The target is 5-hydroxyisourate hydrolase from Pseudomonadota.

Target sequence: MGKLTTHVLDTARGKPANGVKVSLYRIDEEGLHPLATTITNNDGRTDSPLIEEGLLTSGQYQLVFATASYFRNTNTPLETLPFLDEIVIRFGVSDHNQHYHVPLLVSPYGYSTYRGS

Starting antibody Fv, with heavy (H:) and light (L:) chains each numbered sequentially: VH: QVQLVQSGAEVKKPGASVKVSCKASGYGSSSNYIHWVRQAPGQGLEWMGYILIKYGIAKYNEKFRGKATMTSDTSASTAYMELSSLRSDDTAVYYCARLVYGGGSFAYWGQGTTVTVSS VL: DIVMTQSPSTLSASVGDRVTITCKASQDIFDYFAWYQQKPGKAPKLLISDASTLQSGVPSRFSGSGSGTEFTLTISSLQPDDFATYFCQQYFSFPWTFGQGTKLEIK

Modelled complex:
């Protein structure tokens, strides 16, 4: 039974990113349907899965990570108009019975994502 | 073009159950999330949860878990909500609703189904 | 659960008046916020989404502002059609919650 989770790591400080706003949407031809919005905890994770077991469906999804306010709150220098702010990851779930872990590694000028475990 | 048409008013005795329907029509109706919102007489609005019609997958407000059961019929583009073990404080208007494109606010509402629970 | 607190509960005003209704959230909800109008016997009508975005077909005398924990609905010049009950809503986190309503009455 599948669920959807994330983890945010601050690669500029080498620490979990506490306090990142994370928004999850399902995408269809009519647009975006909100599924979860939360703030990452001390471990850079969410307190519960973004989609709990039994609620995951196959289809297209979008994660949005609000990273500029996080870096400002941790006193990481940013330009007035930061190079990165909202980081958008669109991804597919092809098998709703699998767990999907979609983490973010982020610094002020770069990020990466992957399907984790 | 998007329309949500609900079943008619119901009068029930305590302990009974009731099943309210919401038929969606218009673009994308069978693949949509249908939300349920209740309004007790003279009171505010309470979000009860949603169902994704295509898969019959429902998320509940925990306040209503065990009271409400959401189901769907994809071929009829219809969402259902069953209320069990009715009490007088279940008396309310029950709305189905659908979100505005790209947002979390309700642009489309059914006409409401009044459920009255009285002895 | 995020508690949405509206004020005032009842507001009396005359046609032509400028009125303001306030809604406070118990935590930061950013701009994940909407305003609704409801007339007796009718379903609610969406006025404003995302705190400030006026919905199609809603008169321009309606405006919304705020972010974070405090939000306002303003009607710049009341019309007879505006006497109704107004509800706020947060959609930041589940369960989604509504304010208890503000009844706008004719003075």
């Amino acid at each position: 039974m599948g669920k959807l989770t994330t983890h945010v790591l601050d690669t500029a400080r080498g620490k979990p990113a506490n306090g990142v706003k994370v928004s999850l949407y399902r995408i269809d031809e009519e647009g975006l349907h909100p599924l979860a919005t939360t703030i990452t905890n001390n471990d850079g994770r969410t307190d519960s899965p973004l989609i709990e077991e039994g609620l995951l469906t196959s289809g297209q999804y979008q994660l949005v990570f609000a990273t500029a306010s996080y870096f400002r709150n941790t006193n990481t220098p940013l330009e007035t108009l930061p190079f990165l702010d909202e980081i958008v990851i669109r991804f597919g779930v092809s098998d709703h019975n699998q767990h999907y872990h979609v983490p973010l590694l982020v610094s002020p000028y770069g990020y990466s994502t992957y399907r984790g475990s | 073009q998007v329309q949500l048409v609900q079943s008619g008013a119901e009068v029930k005795k305590p302990g009974a159950s009731v099943k309210v329907s919401c038929k969606a029509s218009g673009y994308g109706s069978s693949s949509n999330y249908i939300h349920w919102v209740r309004q007790a007489p003279g009171q505010g609005l309470e979000w009860m949860g949603y169902i994704l019609i295509k898969y019959g997958i429902a998320k509940y407000n925990e306040k209503f878990r065990g009271k409400a059961t959401m189901t769907s019929d994809t071929s009829a583009s219809t969402a259902y909500m069953e209320l069990s073990s009715l009490r007088s404080d279940d008396t309310a208007v029950y709305y189905c609703a659908r979100l505005v494109y790209g947002g979390g606010s309700f642009a489309y509402w059914g006409q409401g189904t009044t459920v009255t629970v009285s002895s | 659960d995020i508690v949405m607190t509206q004020s005032p509960s009842t507001l009396s005003a005359s046609v032509g008046d400028r009125v303001t209704i306030t809604c406070k959230a118990s935590q930061d909800i950013f701009d994940y916020f909407a305003w609704y109008q409801q007339k007796p016997g009718k379903a609610p009508k969406l006025l404003i989404s995302d705190a400030s975005t006026l919905q199609s077909g809603v008169p321009s005398r309606f405006s919304g502002s705020g972010s974070g924990t405090e939000f306002t609905l303003t009607i710049s010049s009341l019309q007879p059609d505006d006497f109704a009950t107004y509800f706020c809503q947060q959609y930041f986190s589940f369960p989604w919650t509504f304010g208890q309503g503000t009844k706008l009455e004719i003075k």

All structures and outcomes are computed rather than measured, with each effect judged by comparing the scores of predicted interfaces.

## Trial 1: H:R98H

Replacing H:R98 in CDR-H3 with histidine is predicted to diminish binding sharply. In the parent sequence, meaning the best design so far, the arginine forms a salt bridge with target E30. With histidine, the model cannot place the antibody reliably. Histidine is shorter and mostly uncharged, so it probably cannot maintain the ion pair.

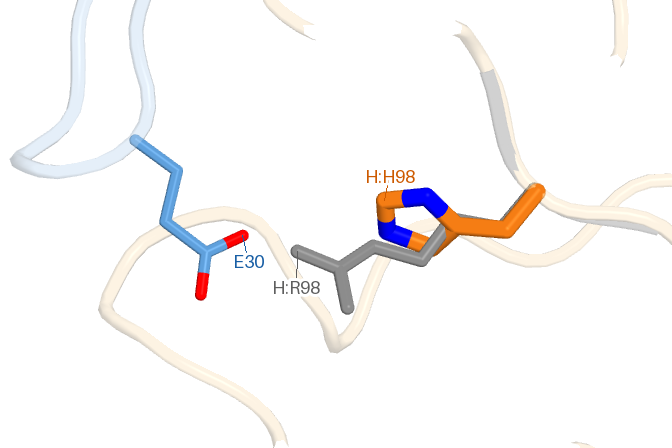
H:R98H laid onto the parent pose, with the old side chain in gray, the new one in orange and target E30 in blue. Here and below, any dashes link polar atoms that lie close in one sampled model; the text goes by what most predictions agree on, which may be fewer bonds.

## Trial 2: H:R98N

Asparagine at the same position is far inferior by the score. The salt bridge to target E30 again gives way to an uncertain complex. Asparagine can form hydrogen bonds, so the two substitutions together suggest that polarity is not enough without arginine's reach or charge. H:R98 stays.

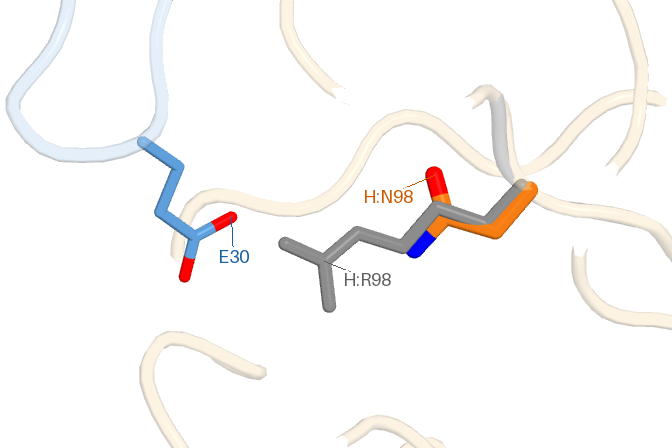
H:R98N laid onto the parent pose, beside target E30.

## Trial 3: H:G102M

With methionine in place of H:G102 in CDR-H3, predicted binding is weaker. The glycine backbone hydrogen-bonds to the backbone of target L32, whereas the variant has no dependable pose. Such a bond needs the two main chains close together, and a side chain may crowd them or alter the loop's shape. Glycine is retained.

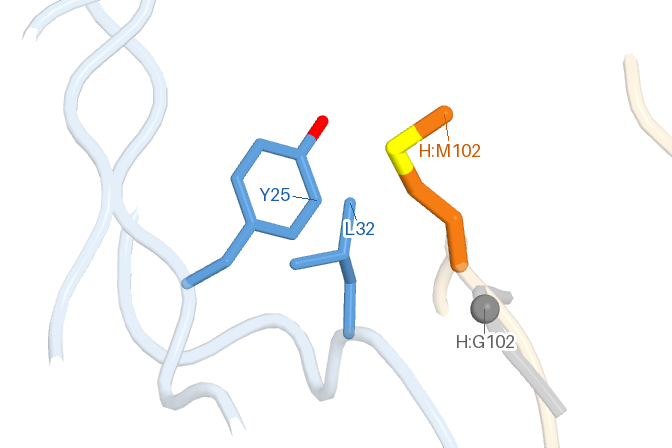
H:G102M with target Y25 and L32.

## Trial 4: L:Y32N

Changing L:Y32 in CDR-L1 to asparagine is predicted to be tolerated, with no clear gain or loss. The tyrosine hydrogen-bonds to target S23, while the asparagine bonds to nearby target K21. One polar contact appears to compensate for the other. The parent sequence keeps its tyrosine.

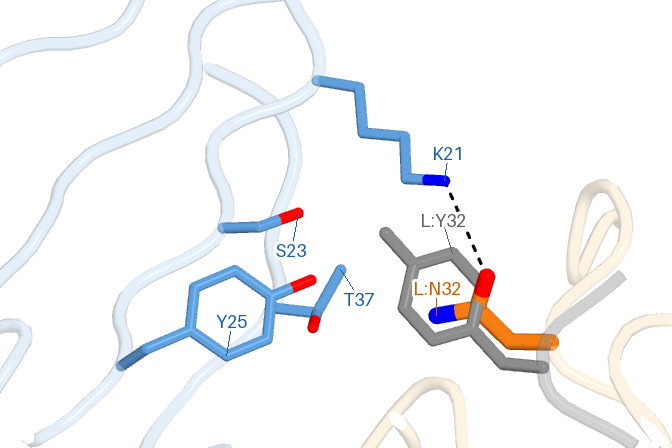
L:Y32N with target K21, S23, Y25 and T37.

## Trial 5: H:Y33R

Arginine in place of H:Y33 in CDR-H1 is predicted to be highly damaging. The tyrosine lies against target R26, H33 and L35, but no trustworthy arrangement emerges with arginine. Losing the aromatic surface is a likely cause, and a positive charge near target R26 may add to the cost. The substitution is dropped.

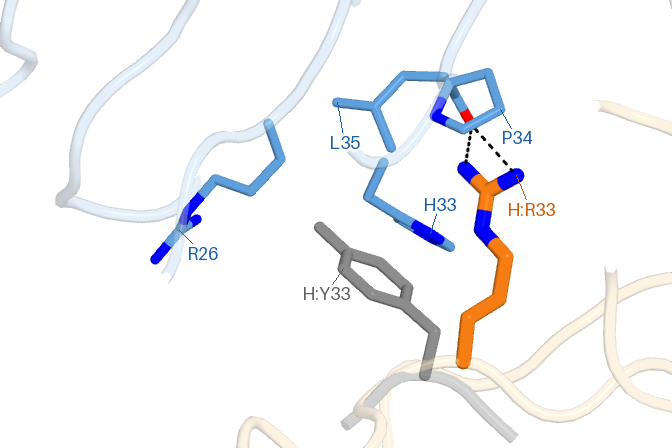
H:Y33R with target R26, H33, P34 and L35.

## Trial 6: H:N32S

Serine at the neighboring H:N32 makes the antibody much less likely to bind, by the model. The asparagine only grazes target D28 and E30, yet the variant cannot be positioned with confidence. These faint contacts do not explain so large an effect. The asparagine, which is kept, may help hold CDR-H1 in shape.

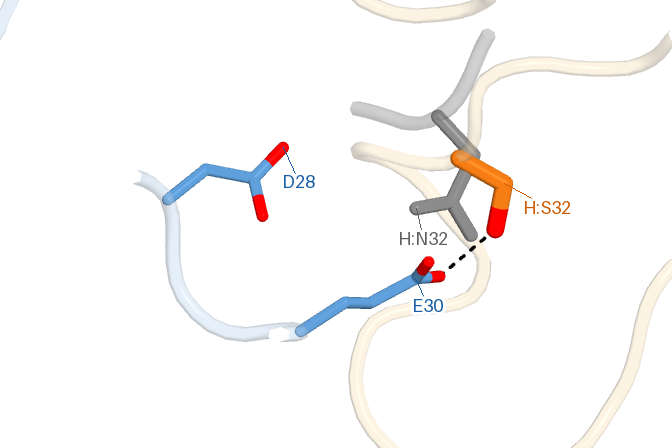
H:N32S with target D28 and E30.

## Trial 7: H:K59M

When H:K59 in CDR-H2 becomes methionine, predicted binding is far weaker. The lysine has no consistent partner on the target, and the variant's pose is uncertain, so contacts offer no explanation. Methionine is similar in size but neutral, which hints at an indirect role for the charge. Lysine remains.

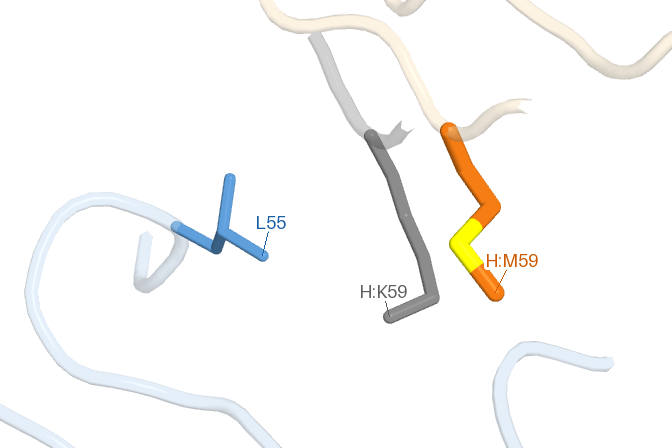
H:K59M with target L55.

## Trial 8: H:Y50M

Exchanging H:Y50 in CDR-H2 for methionine is predicted to diminish binding greatly. The tyrosine rests against target H33, and with methionine the model finds no convincing complex. A flexible hydrophobic chain seems a poor replacement for a flat ring against this histidine. The parent sequence is unchanged.

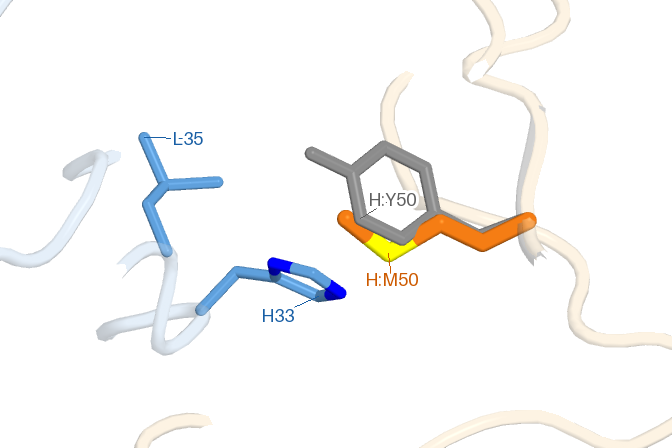
H:Y50M laid onto the parent pose, with target H33 and L35.

## Trial 9: H:Y50A

Cutting H:Y50 back to alanine gives a variant far inferior by the score. Its placement is unreliable, and a methyl group could supply little of the tyrosine's contact with target H33. Since neither a long nor a small nonpolar residue serves, the ring or its hydroxyl probably matters. H:Y50 is retained.

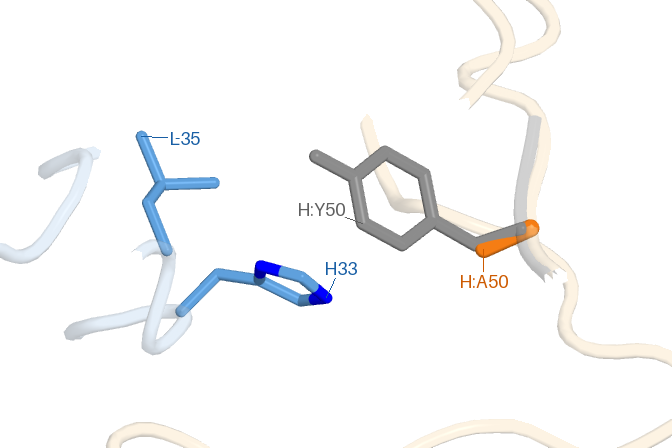
H:Y50A laid onto the parent pose, with target H33 and L35.

## Trial 10: L:F92G

Glycine in place of L:F92 in CDR-L3 is predicted to be severely damaging. The phenylalanine sits against target T37 and also hydrogen-bonds to it through the backbone, while the variant has no well-defined binding mode. Glycine keeps the atoms needed for that bond, so lost packing or a looser loop is the likelier cause. The substitution is set aside.

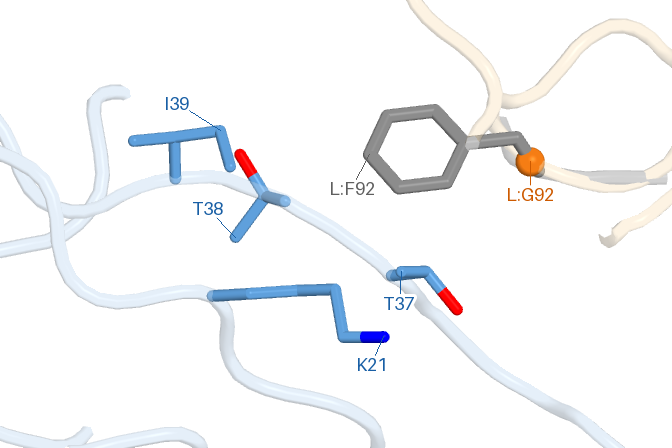
L:F92G laid onto the parent pose, with target K21, T37, T38 and I39.

## Trial 11: H:Y55E

Replacing H:Y55 in CDR-H2 with glutamate is predicted to boost binding. Both side chains lie against target T57, so that contact does not need a ring, but neither does it explain the gain. The negative charge may suit the surroundings of target R26, although no salt bridge is seen. H:Y55E enters the parent sequence.

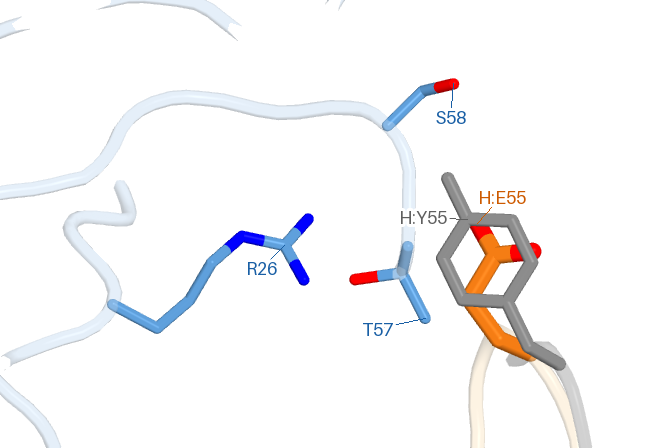
H:Y55E with target R26, T57 and S58.

## Trial 12: H:G103K

Lysine at H:G103 in CDR-H3 is superior by the score to the updated parent sequence. Glycine and lysine alike make only glancing contact with target P34, so no new interaction accounts for the result. Replacing glycine may restrict the loop's motion, or the charge may complement an acidic target from a distance. H:G103K is carried forward with H:Y55E.

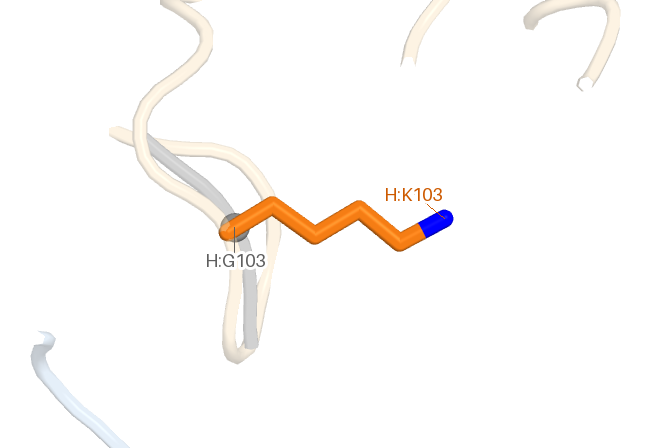
H:G103K, with no target residue near enough to be drawn.

## Trial 13: H:Y33N

With asparagine at H:Y33 in CDR-H1, predicted binding is much weaker. The tyrosine spans target R26, H33 and L35, and without it the model is again unsure where the antibody sits. A small neutral residue and a long charged one both fare badly here, pointing to loss of the broad ring as the shared cause. Tyrosine stays.

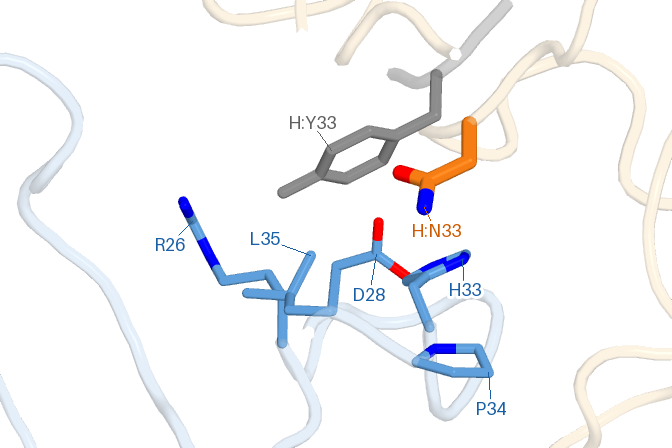
H:Y33N with target R26, D28, H33, P34 and L35.

## Trial 14: H:G28A

Changing H:G28 in CDR-H1 to alanine leaves predicted binding essentially unchanged. In the current parent sequence, the glycine only brushes target E30, whereas alanine settles against target E29. There is evidently room for a methyl group, but it probably gains little beside a charged loop residue. The substitution is not adopted.

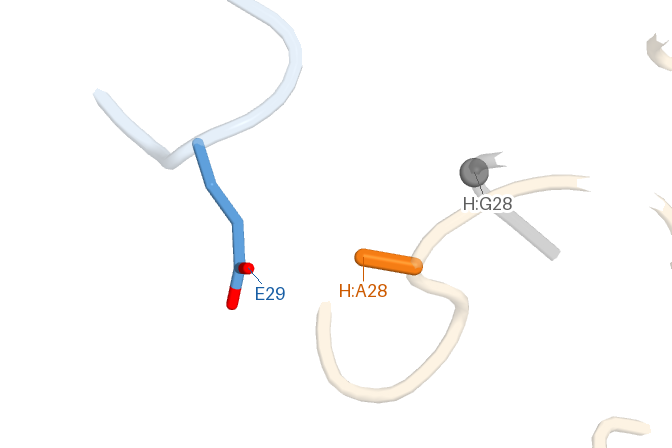
H:G28A with target E29, the parent antibody laid onto the variant's pose.

## Trial 15: H:Y101P

Proline in place of H:Y101 in CDR-H3 is predicted to be advantageous. The tyrosine leans on target G31, while the proline makes only light contact with target E30 and L32, so added packing is an unlikely explanation. Proline restricts the backbone and may hold the adjacent H:G102 ready for its hydrogen bond to target L32. H:Y101P joins the parent sequence.

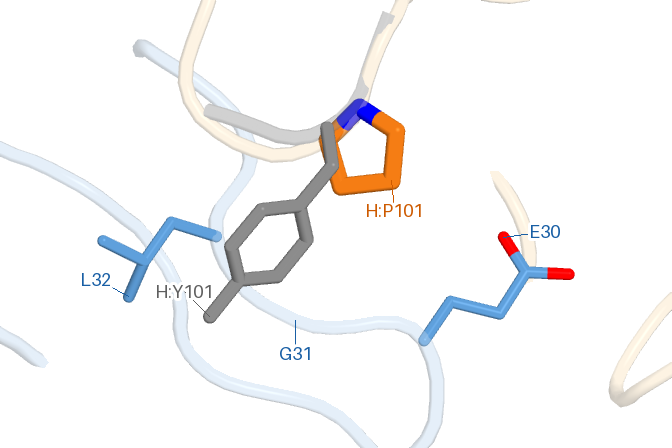
H:Y101P with target E30, G31 and L32.

## Trial 16: H:I57V

Shortening H:I57 in CDR-H2 to valine gives a variant about equal by the score. Both branched side chains nestle against target L55 and T57, suggesting that isoleucine's extra carbon contributes little. The parent sequence keeps isoleucine.

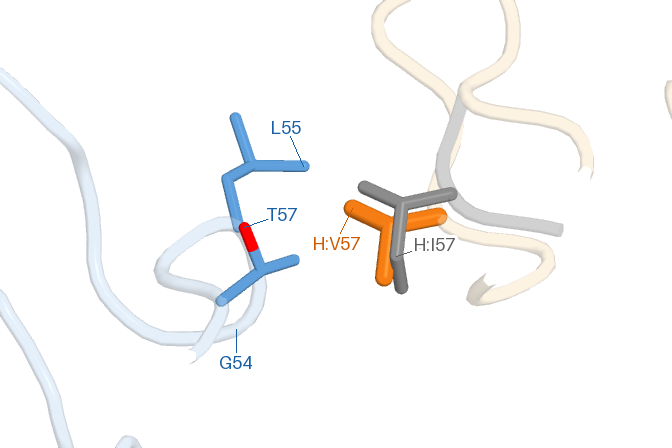
H:I57V with target G54, L55 and T57.

## The resulting design

The best design of the series combines H:Y55E, H:Y101P and H:G103K, and it is far superior to the starting Fv by the score. Its interface is modelled with confidence.

Final sequence: VH: QVQLVQSGAEVKKPGASVKVSCKASGYGSSSNYIHWVRQAPGQGLEWMGYILIKEGIAKYNEKFRGKATMTSDTSASTAYMELSSLRSDDTAVYYCARLVPGKGSFAYWGQGTTVTVSS VL: DIVMTQSPSTLSASVGDRVTITCKASQDIFDYFAWYQQKPGKAPKLLISDASTLQSGVPSRFSGSGSGTEFTLTISSLQPDDFATYFCQQYFSFPWTFGQGTKLEIK

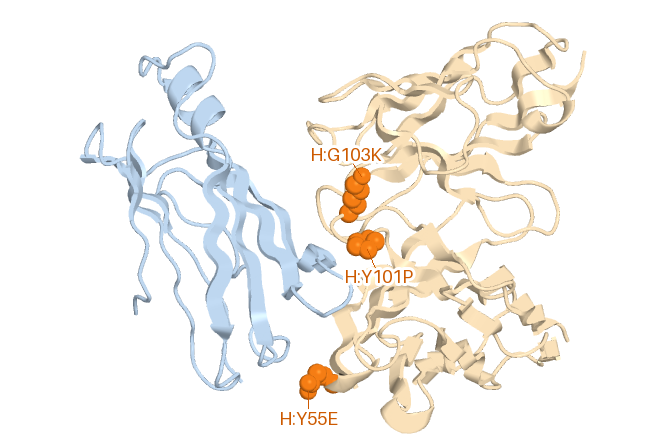
The whole final complex, with the target in pale blue, the antibody in pale orange and the side chains that differ from the start as orange spheres.

The predictions favor a binder that grips target residues E30 to L35 through charge, backbone pairing and aromatic packing. Target E30 calls for a long, positive side chain at H:R98, and the backbone of target L32 pairs with glycine at H:G102. The tyrosines H:Y33 and H:Y50 both meet target H33, while the ring of L:F92 covers target K21, T37 and I39 in the final model. A hydrogen bond from H:H35 and contacts from H:Y27, H:L99, L:F30, L:F94 and L:W96 add to this interface, although no trial tests them.

Around that core, the model prefers glutamate at H:55, proline at H:101 and lysine at H:103, perhaps for their charge or their influence on loop shape. It accepts tyrosine or asparagine as the hydrogen-bonding residue at L:32, glycine or alanine at H:28, and isoleucine or valine at H:57.

The predictions argue against removing the core aromatic rings, putting a shorter neutral residue at H:98, or adding bulk at H:102. They also favor keeping H:N32 and H:K59, which show that a residue with little direct contact is not necessarily free to change.